Editing a minibinder against a dioxygenase ferredoxin

The target is the ferredoxin subunit of the bifunctional 3-phenylpropionate/cinnamic acid dioxygenase from Pseudomonadota, and the binder is an 80-residue helical miniprotein.

Target sequence: MTDETLGPGWERAAALDDVPEGEVAGVQVGGQPVALYKVEGELYATHDICSHEHAHLSEGYLDGCEIECPLHQARFDIRTGQAMCKPATGPVAVYPVRIVGQDIFINLTPAA

Starting binder: SAGLSPEELVREEGFPSFEVVRYVLARLAAEPAKLQAYLDEMAAAHREVAREEPGLSRKRLMKETYRRANRFATEVAGVQ

The two are predicted to dock like this:
Amino acid sequence: MTDETLGPGWERAAALDDVPEGEVAGVQVGGQPVALYKVEGELYATHDICSHEHAHLSEGYLDGCEIECPLHQARFDIRTGQAMCKPATGPVAVYPVRIVGQDIFINLTPAA
Amino acid sequence: SAGLSPEELVREEGFPSFEVVRYVLARLAAEPAKLQAYLDEMAAAHREVAREEPGLSRKRLMKETYRRANRFATEVAGVQ
């Protein structure tokens, strides 16, 4: 369910309490796999598939604002999607996040 | 080794990162020496994590166990 005041592209991803502090959670939003992160009270969202279709970032290891892929140990900055080191070869998509009441919304339209 | 057998360590479906363990097992199926080394590393990691962090829940213990074993799989056993 979306709030009509949020505008195009915004979809509800999860309840705020579904993402504990310091953790990552995988959800499906608009048919897309999305990883949600809570770090020091701030919420972030990225595409959930690492550089390999068999690995989900939401099953990986969060350290500060870096998410480690569970298979290839690639690390990404959850704020920008940028790869931090090899073996990562490219960024992961990041999505804008808003909290409305007790719900997390993301915009699945990547920034231009 | 006195720890859990490799079969016992990979039976717990539904733990975080288990999909990755299943993938690694499939990729190493035709390479028995590497498969055995991966399973040995997993058994060793399980014992080490349990000793180092005795208060971990079973879910967290297995997640960290798989982290170490899968790191071995990519860095040493060459799983892509």
């Amino acid at each position: 369910m979306t709030d009509e005041t949020l505008g195009p592209g915004w979809e509800r991803a999860a309840a705020l309490d579904d993402v504990p502090e310091g953790e990552v959670a995988g959800v499906q939003v608009g048919g897309q796999p999305v990883a949600l992160y809570k770090v020091e009270g701030e919420l972030y969202a990225t595409h959930d598939i690492c550089s390999h279709e068999h690995a989900h970032l939401s099953e990986g290891y969060l350290d500060g604002c870096e998410i480690e892929c569970p298979l290839h140990q690639a690390r990404f900055d959850i704020r920008t999607g940028q790869a931090m080191c090899k073996p990562a070869t490219g960024p992961v998509a990041v999505y804008p996040v808003r909290i409305v009441g007790q719900d997390i919304f993301i915009n699945l339209t990547p920034a231009a | 080794s006195a720890g859990l057998s490799p079969e016992e360590l990979v039976r717990e479906e539904g733990f975080p990162s288990f999909e990755v363990v299943r993938y690694v097992l499939a990729r190493l199926a035709a390479e028995p020496a590497k498969l055995q080394a991966y399973l040995d590393e997993m058994a060793a990691a399980h014992r080490e994590v349990a000793r180092e962090e005795p208060g971990l829940s079973r879910k967290r213990l297995m997640k960290e166990t798989y982290r170490r074993a899968n790191r071995f799989a990519t860095e040493v056993a060459g799983v892509q």

The site on the target includes a helical stretch with Ser58 and Glu59, strands carrying Glu23, Tyr61, Glu68, Gln73 and Arg75, and loops carrying His54, His56, Gly60, Pro70 and Leu71. Every structure and binding effect described here comes from computation, and none has been measured.

Each mutant is made from, and compared with, the parent, meaning the leading design at that point. Edited residues always belong to the binder.

What does Glu19→Arg do? In the starting design, Glu19 sits on helix 2, close to the like charge of the target's Glu59.

Prediction: The edit is expected to enhance affinity, and this mutant becomes the parent. Arg19 lies against the target's His56 and Glu59, forming a salt bridge and a backbone hydrogen bond with the latter. Turning a repulsion into an attraction is the likely source of the gain.

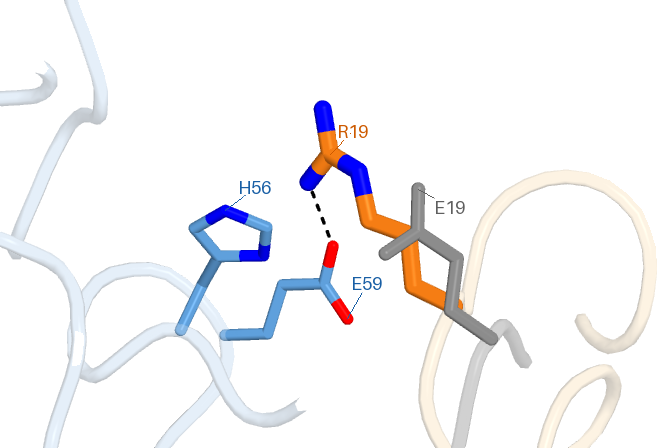
Glu19→Arg beside His56 and Glu59, with the old side chain in gray, the new one in orange and target residues in blue. Dashes in these pictures mark polar contacts in a single prediction; the text goes by what most predictions agree on, which may be fewer bonds.

How does Val20→Leu fare? Val20, also on helix 2, rests against the target's Ala55, Pro70 and Leu71.

Prediction: The change is computed to be unfavorable, so valine stays. Leucine reaches the same residues, but the binder's Arg19 no longer packs against the target's Glu59. The longer side chain may nudge its neighbor out of position.

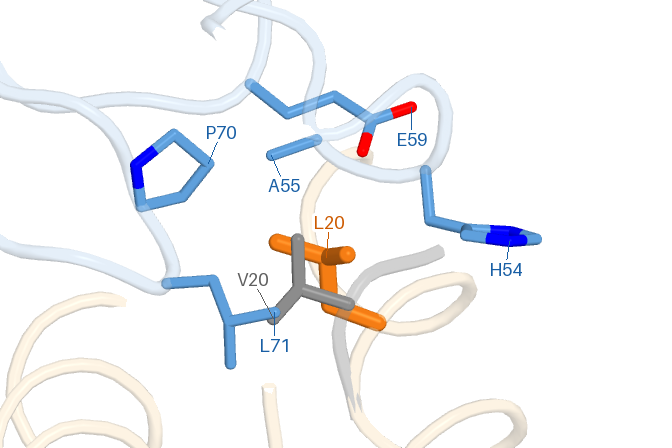
Val20→Leu with the target's Ala55, Glu59, Pro70 and Leu71.

What about Arg19→Lys? The arginine touches the target's His56 and holds Glu59 through packing, a salt bridge and a backbone hydrogen bond.

Prediction: Expected affinity is about the same, and the parent keeps arginine. Lysine preserves the links to Glu59 but not His56, while the binder's Val20 gains a backbone hydrogen bond to Glu59. A long, positive side chain seems to matter more than which one it is.

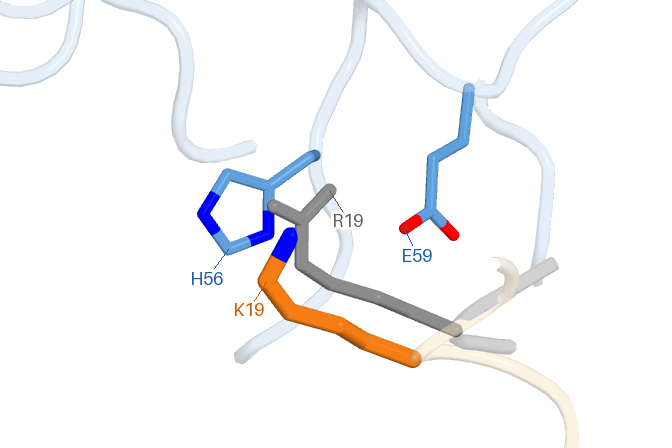
Arg19→Lys near the target's His56 and Glu59.

What follows from Lys63→Gln? From helix 4, Lys63 hydrogen-bonds to the backbone of the target's Gly60, and meets Tyr61 through packing and a backbone hydrogen bond.

Prediction: This edit is expected to reduce affinity and is dropped. Glutamine still leans on Tyr61, but the hydrogen bonds are gone. Being shorter and neutral, it probably cannot serve the target's backbone as lysine does.

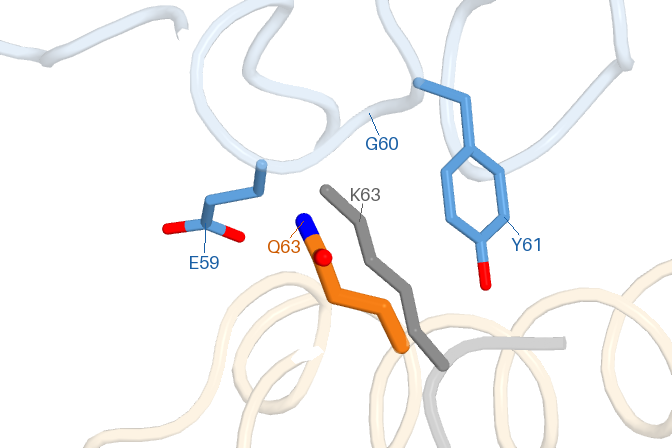
Lys63→Gln alongside the target's Glu59, Gly60 and Tyr61.

Does Glu75→Asp make a difference? The binder's Glu75, on helix 4, only grazes the target's Gln73.

Prediction: The swap is computed to be neutral, and the parent stands. Aspartate grazes Gln73 too, and the binder's Arg67 now lies near the target's like-charged Arg75. Shortening an acid at the edge of the interface apparently matters little.

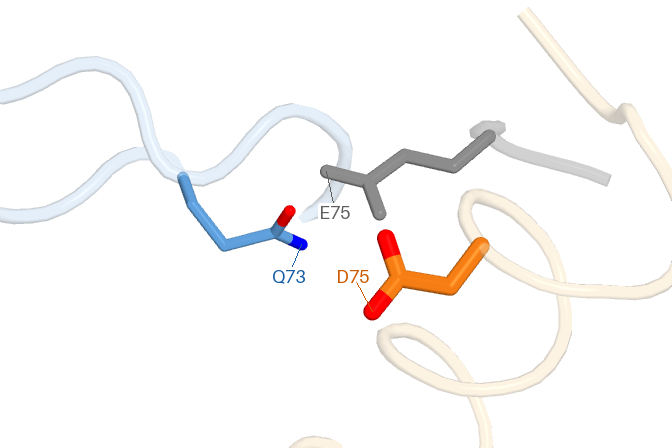
The binder's Glu75→Asp next to the target's Gln73.

How does Arg60→Lys + Glu64→Leu + Asn70→Val compare? All sit on helix 4. In this parent, Arg60 and Glu64 have no lasting contact with the target, and Asn70 brushes its Pro70, Leu71 and Gln73.

Prediction: The combination is computed to be favorable, and all three edits pass into the new parent. Val70 settles against the target's Leu71, while Lys60 and Leu64 have no firm partner in this model. The binder's Tyr23 gains contact with the target's His52, and its Arg67 sits near the target's Arg75. A nonpolar valine plausibly suits Leu71 better than asparagine does, but the credit cannot be assigned to any single edit.

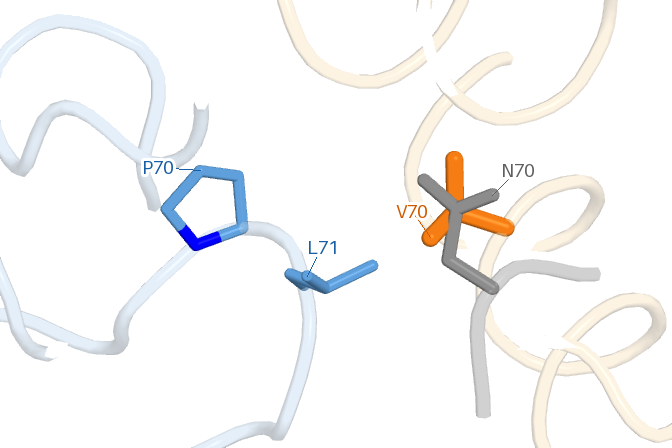
The binder's Asn70→Val facing the target's Pro70 and Leu71.

What is the effect of Thr74→Arg? Thr74, on helix 4, lies against the target's Leu71.

Prediction: Affinity is expected to be greatly reduced, and threonine stays. The mutant has no reliable placement on the target, so its contacts cannot be read. A long, charged side chain may fit poorly beside this leucine.

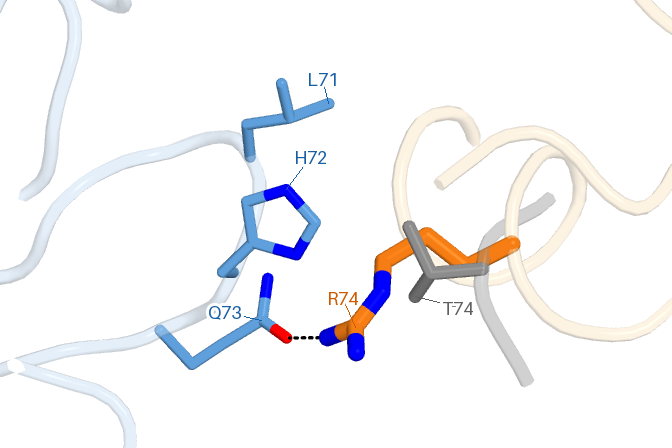
Thr74→Arg by the target's Leu71, His72 and Gln73.

What happens with Ser17→Ala + Arg19→Thr + Arg67→Leu? Ser17, in a loop, skims the target's Glu59. Arg19 is bonded to Glu59 and touches the target's His54 and His56. Arg67, on helix 4, meets the target's Tyr61 through packing and a backbone hydrogen bond, and forms a salt bridge with Glu68 near Arg75.

Prediction: This set is computed to be strongly unfavorable and is discarded. No trustworthy bound arrangement emerges. Removing the positive partners of both Glu59 and Glu68 is a likely cause, though the edits cannot be separated.

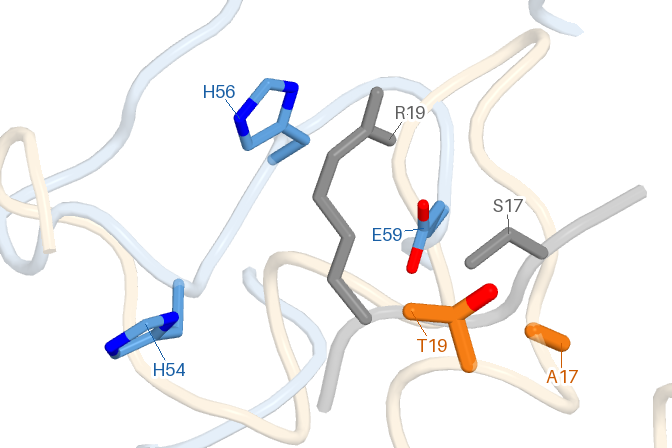
Arg19→Thr and Ser17→Ala, overlaid on the parent's pose, with the target's His54, His56 and Glu59.

And Arg19→Ile + Lys63→Glu + Arg71→Tyr? Arg19 pairs with the target's Glu59 beside His54 and His56. Lys63 lies along Glu59 and hydrogen-bonds to the Gly60 backbone, and Arg71, on helix 4, makes a salt bridge with the target's Glu68.

Prediction: Together they are expected to reduce affinity sharply, leaving the parent in place. How the mutant would dock is uncertain. It loses positive charges and places an acid near Glu59, which probably makes it a poor match for this acidic surface.

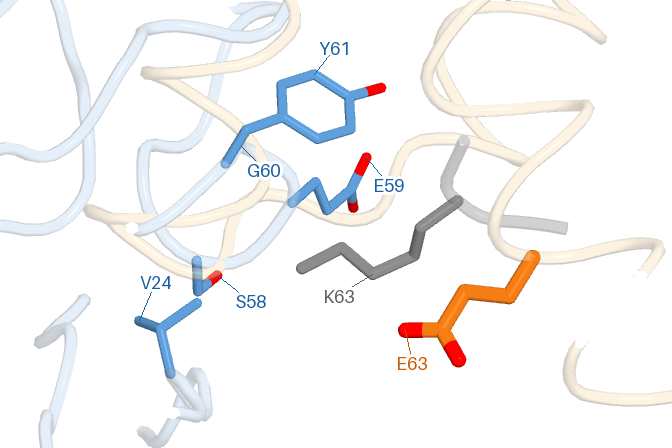
Lys63→Glu, superimposed on the parent's pose, near the target's Ser58, Glu59, Gly60 and Tyr61.

Where does Ser17→Gln lead? The loop serine makes only slight contact with the target's Glu59.

Prediction: Glutamine is expected to enhance affinity and is carried forward in the new parent. Its own contact with Glu59 is just as slight, but the binder's Lys60 gains a salt bridge with the target's Glu23. The benefit may be indirect, since the local contacts do not explain it.

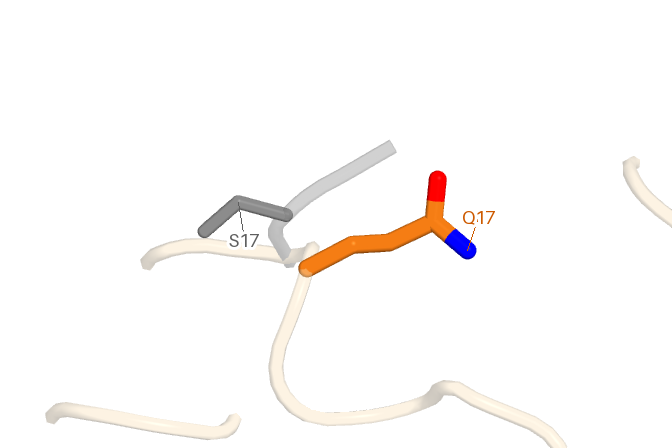
Ser17→Gln, with no target residue near enough to draw.

What comes of Gly3→Asp + Ala45→Val + Arg67→Ser? Neither Gly3, in a loop, nor Ala45, on helix 3, has a regular partner on the target. Arg67 rests on the target's Tyr61 and pairs with Glu68, close to Arg75.

Prediction: The result is computed to be highly unfavorable, and none of the edits is kept. Ser67 only brushes the target's Glu68 and Gln73. The binder also loses Val20's backbone hydrogen bond to Glu59 and Lys60's salt bridge to Glu23. The missing arginine is the natural suspect, although this mutant cannot establish that.

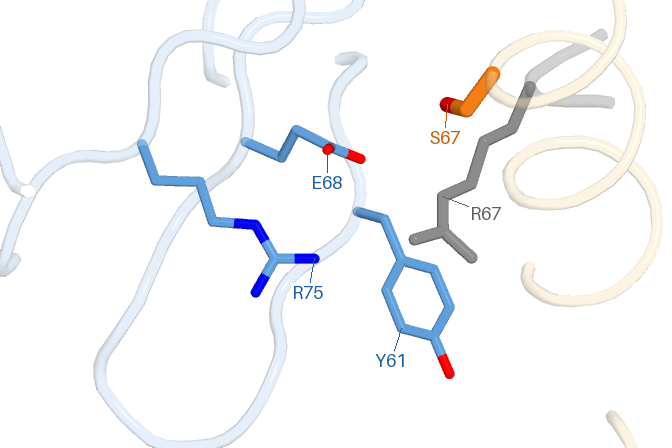
Arg67→Ser with the target's Tyr61, Glu68 and Arg75.

What does Arg67→Ser do alone? The arginine again starts out against the target's Tyr61, salt-bridged to Glu68 and near Arg75.

Prediction: By itself it is expected to reduce affinity greatly, so Arg67 stays. Serine hydrogen-bonds to Glu68 and makes a backbone hydrogen bond with the target's Gln73, but the salt bridge and Tyr61 packing vanish. The binder's Lys60 trades the target's Glu23 for Gly22 and Tyr61, and its Val20 and Tyr66 lose hydrogen bonds to Glu59. Arginine's reach and charge seem to steady the wider interface, and this edit is enough to account for the previous result.

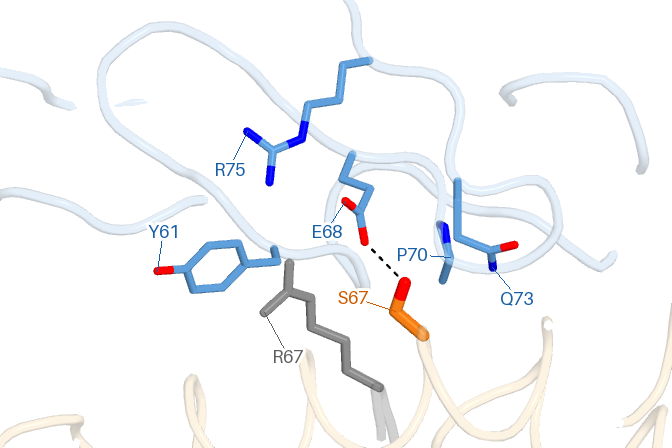
Arg67→Ser among the target's Tyr61, Glu68, Pro70, Gln73 and Arg75.

Does Phe72→Tyr matter? Phe72 is on helix 4 and makes no consistent contact with the target.

Prediction: Computed affinity is essentially unchanged, and phenylalanine is retained. Tyrosine does not engage the target either. The salt bridge from the binder's Lys60 to the target's Glu23 disappears, which suggests that this pairing is dispensable.

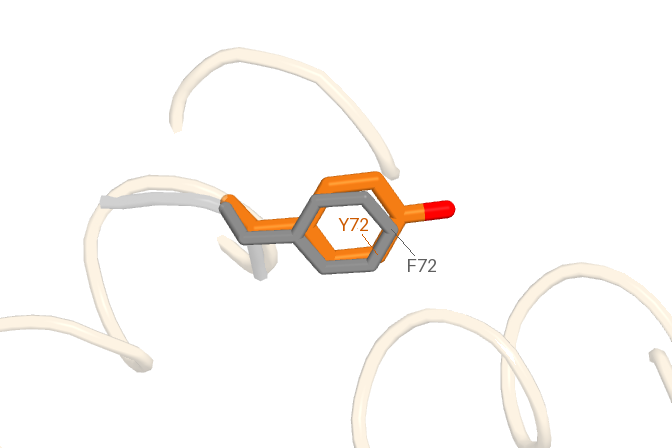
Phe72→Tyr, with no target residue in drawing range.

How does Glu12→Arg + Gln36→Arg + Arg67→Ser turn out? Glu12 on helix 1 and Gln36 on helix 3 have no stable target contacts, whereas Arg67 engages the target's Tyr61 and Glu68.

Prediction: The mutant is computed to be very unfavorable and is set aside. It cannot be positioned on the target with confidence. Positive charge added elsewhere apparently does not replace an arginine at the interface.

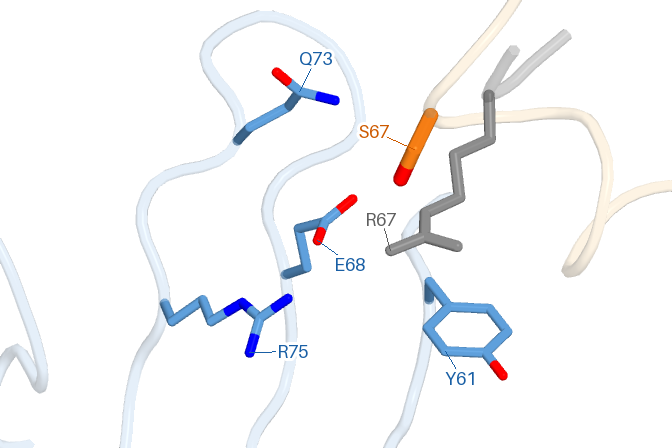
Arg67→Ser, laid over the parent's pose, with the target's Tyr61, Glu68, Gln73 and Arg75.

What about Gln17→His + Arg67→Ser + Thr74→Arg? Gln17 lightly touches the target's Glu59, Arg67 holds Tyr61 and Glu68, and Thr74 now only skims Leu71.

Prediction: Expected affinity is greatly reduced, and the parent remains. The model gives no dependable complex. The edits at 67 and 74 were each very costly alone, so little can be learned about His17.

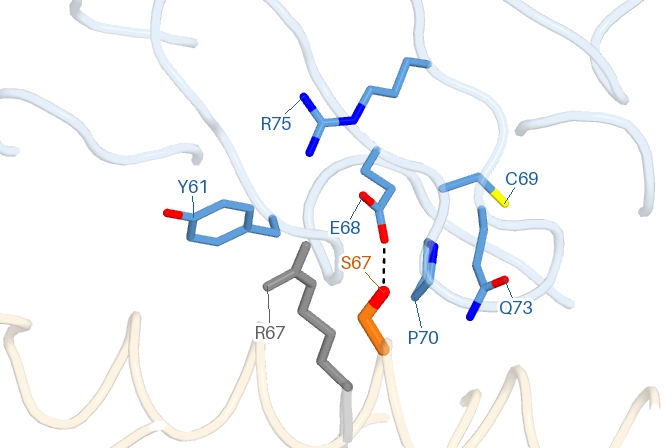
Arg67→Ser near the target's Tyr61, Glu68, Gln73 and Arg75.

What does Val20→Phe bring? Val20 nestles against the target's Pro70 and Leu71 and makes a backbone hydrogen bond with Glu59.

Prediction: Phenylalanine is computed to be strongly unfavorable and is not adopted. No convincing binding mode is found. Taken with the leucine result, this suggests a snug space that tolerates extra bulk poorly.

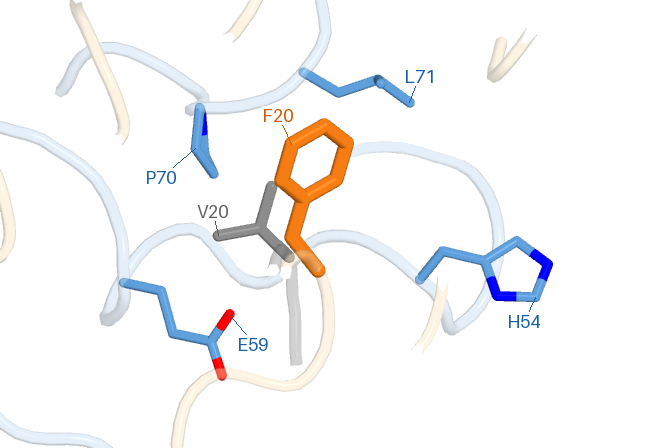
Val20→Phe with the target's His54, Glu59, Pro70 and Leu71.

How does Arg58→Glu play out? Arg58, on helix 4, has no persistent contact with the target.

Prediction: The reversal is expected to reduce affinity, so arginine stays. Glu58 also makes no firm contact, yet other binder residues shift. Lys60 loses the target's Glu23, Leu64 loses Tyr61, Tyr66 moves its packing from Glu59 to Tyr61, and Arg67 gains a backbone hydrogen bond with Tyr61. Weaker long-range attraction to the acidic site is possible, but the contacts leave the cause open.

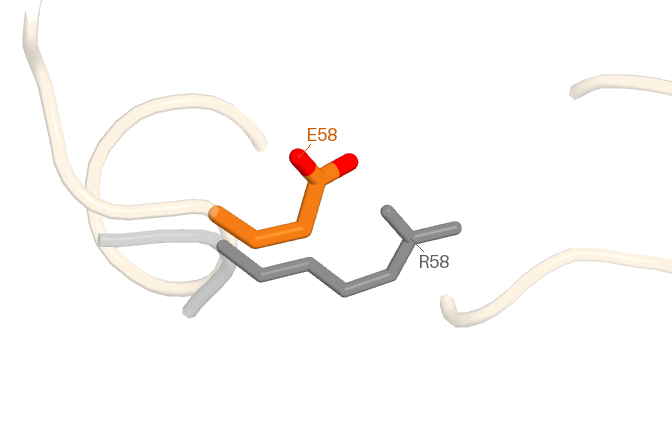
Arg58→Glu, with no target residue close enough to show.

What results from Arg19→Tyr + Arg67→Tyr + Arg71→Phe? Arg19 touches the target's His56 and Glu59, with a backbone hydrogen bond to the latter. Arg67 engages Tyr61 and Glu68, and Arg71 now just grazes the target's Gln73.

Prediction: The aromatic trio is computed to be highly unfavorable and is rejected. Tyr19 keeps the backbone bond and lies against the target's His54, Ala55 and His56. Tyr67 meets the target's Gly60, Tyr61 and Pro70 and hydrogen-bonds to Glu68, while Phe71 still only grazes Gln73. The binder's Val20 and Leu64 lose their contacts with Leu71 and Tyr61, respectively. The new packing seemingly cannot repay the lost charge, though no single edit can be blamed.

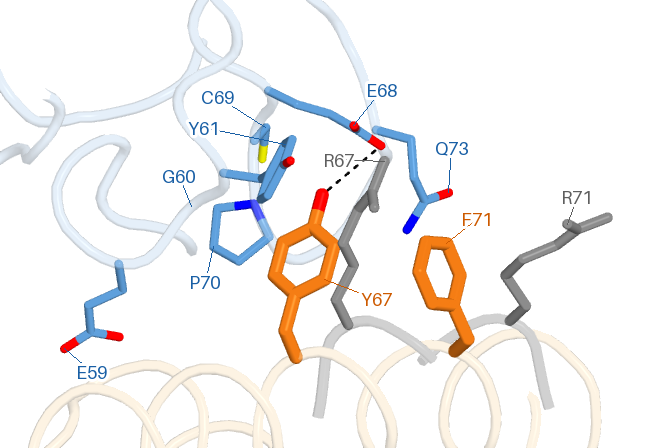
Arg67→Tyr and Arg71→Phe with the target's Gly60, Tyr61, Glu68, Pro70 and Gln73.

What does Lys63→Asn do? In this parent, Lys63 hydrogen-bonds to the backbone of the target's Ser58 and lies along Glu59.

Prediction: Asparagine is expected to reduce affinity substantially, and lysine is kept. Asn63 hardly reaches the target's Glu59 and Gly60, and the binder's Lys59 replaces Lys60 as the partner of the target's Glu23. As with glutamine, a shorter, neutral side chain loses the hydrogen bonding, suggesting that this position needs lysine's length, charge or both.

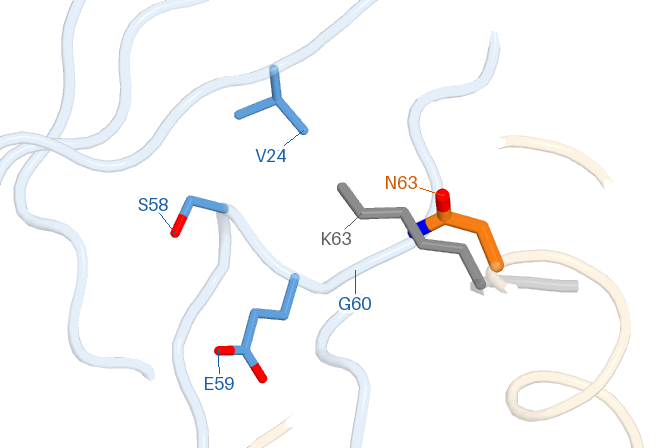
Lys63→Asn beside the target's Val24, Ser58, Glu59 and Gly60.

The best design overall carries Ser17→Gln + Glu19→Arg + Arg60→Lys + Glu64→Leu + Asn70→Val. It is expected to enhance affinity greatly over the start, and its interface is modelled with confidence.

Final binder: SAGLSPEELVREEGFPQFRVVRYVLARLAAEPAKLQAYLDEMAAAHREVAREEPGLSRKKLMKLTYRRAVRFATEVAGVQ

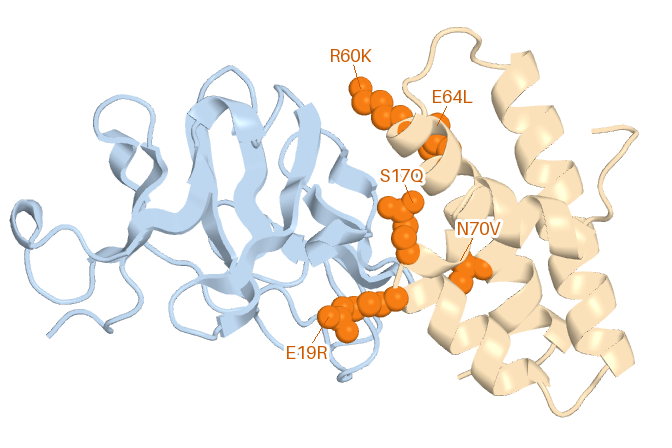
The final complex, with the target in pale blue, the binder in pale orange and the side chains that differ from the start as orange spheres.

The predictions favor a binder that meets this target's acids with long, positive side chains. That means arginine or lysine at binder position 19 beside the target's Glu59, lysine at 63 reaching the backbone around Ser58 to Gly60, and arginine at 67 lying across Tyr61 toward Glu68. The binder's Phe18 and Tyr66 also surround Glu59, though neither was varied. Gln17 and Arg58 are preferred for less clear reasons.

At the target's Pro70 and Leu71, the predictions favor compact side chains, with valine at binder position 20 and threonine over arginine at 74. The binder's Val70 and Tyr23 also cover Leu71, and Leu64 rests on Tyr61, although Val70 and Leu64 are supported only as part of a combined edit. The changes to avoid are an acid facing Glu59, extra bulk at 20, arginine at 74, and short or neutral replacements for Lys63 and Arg67.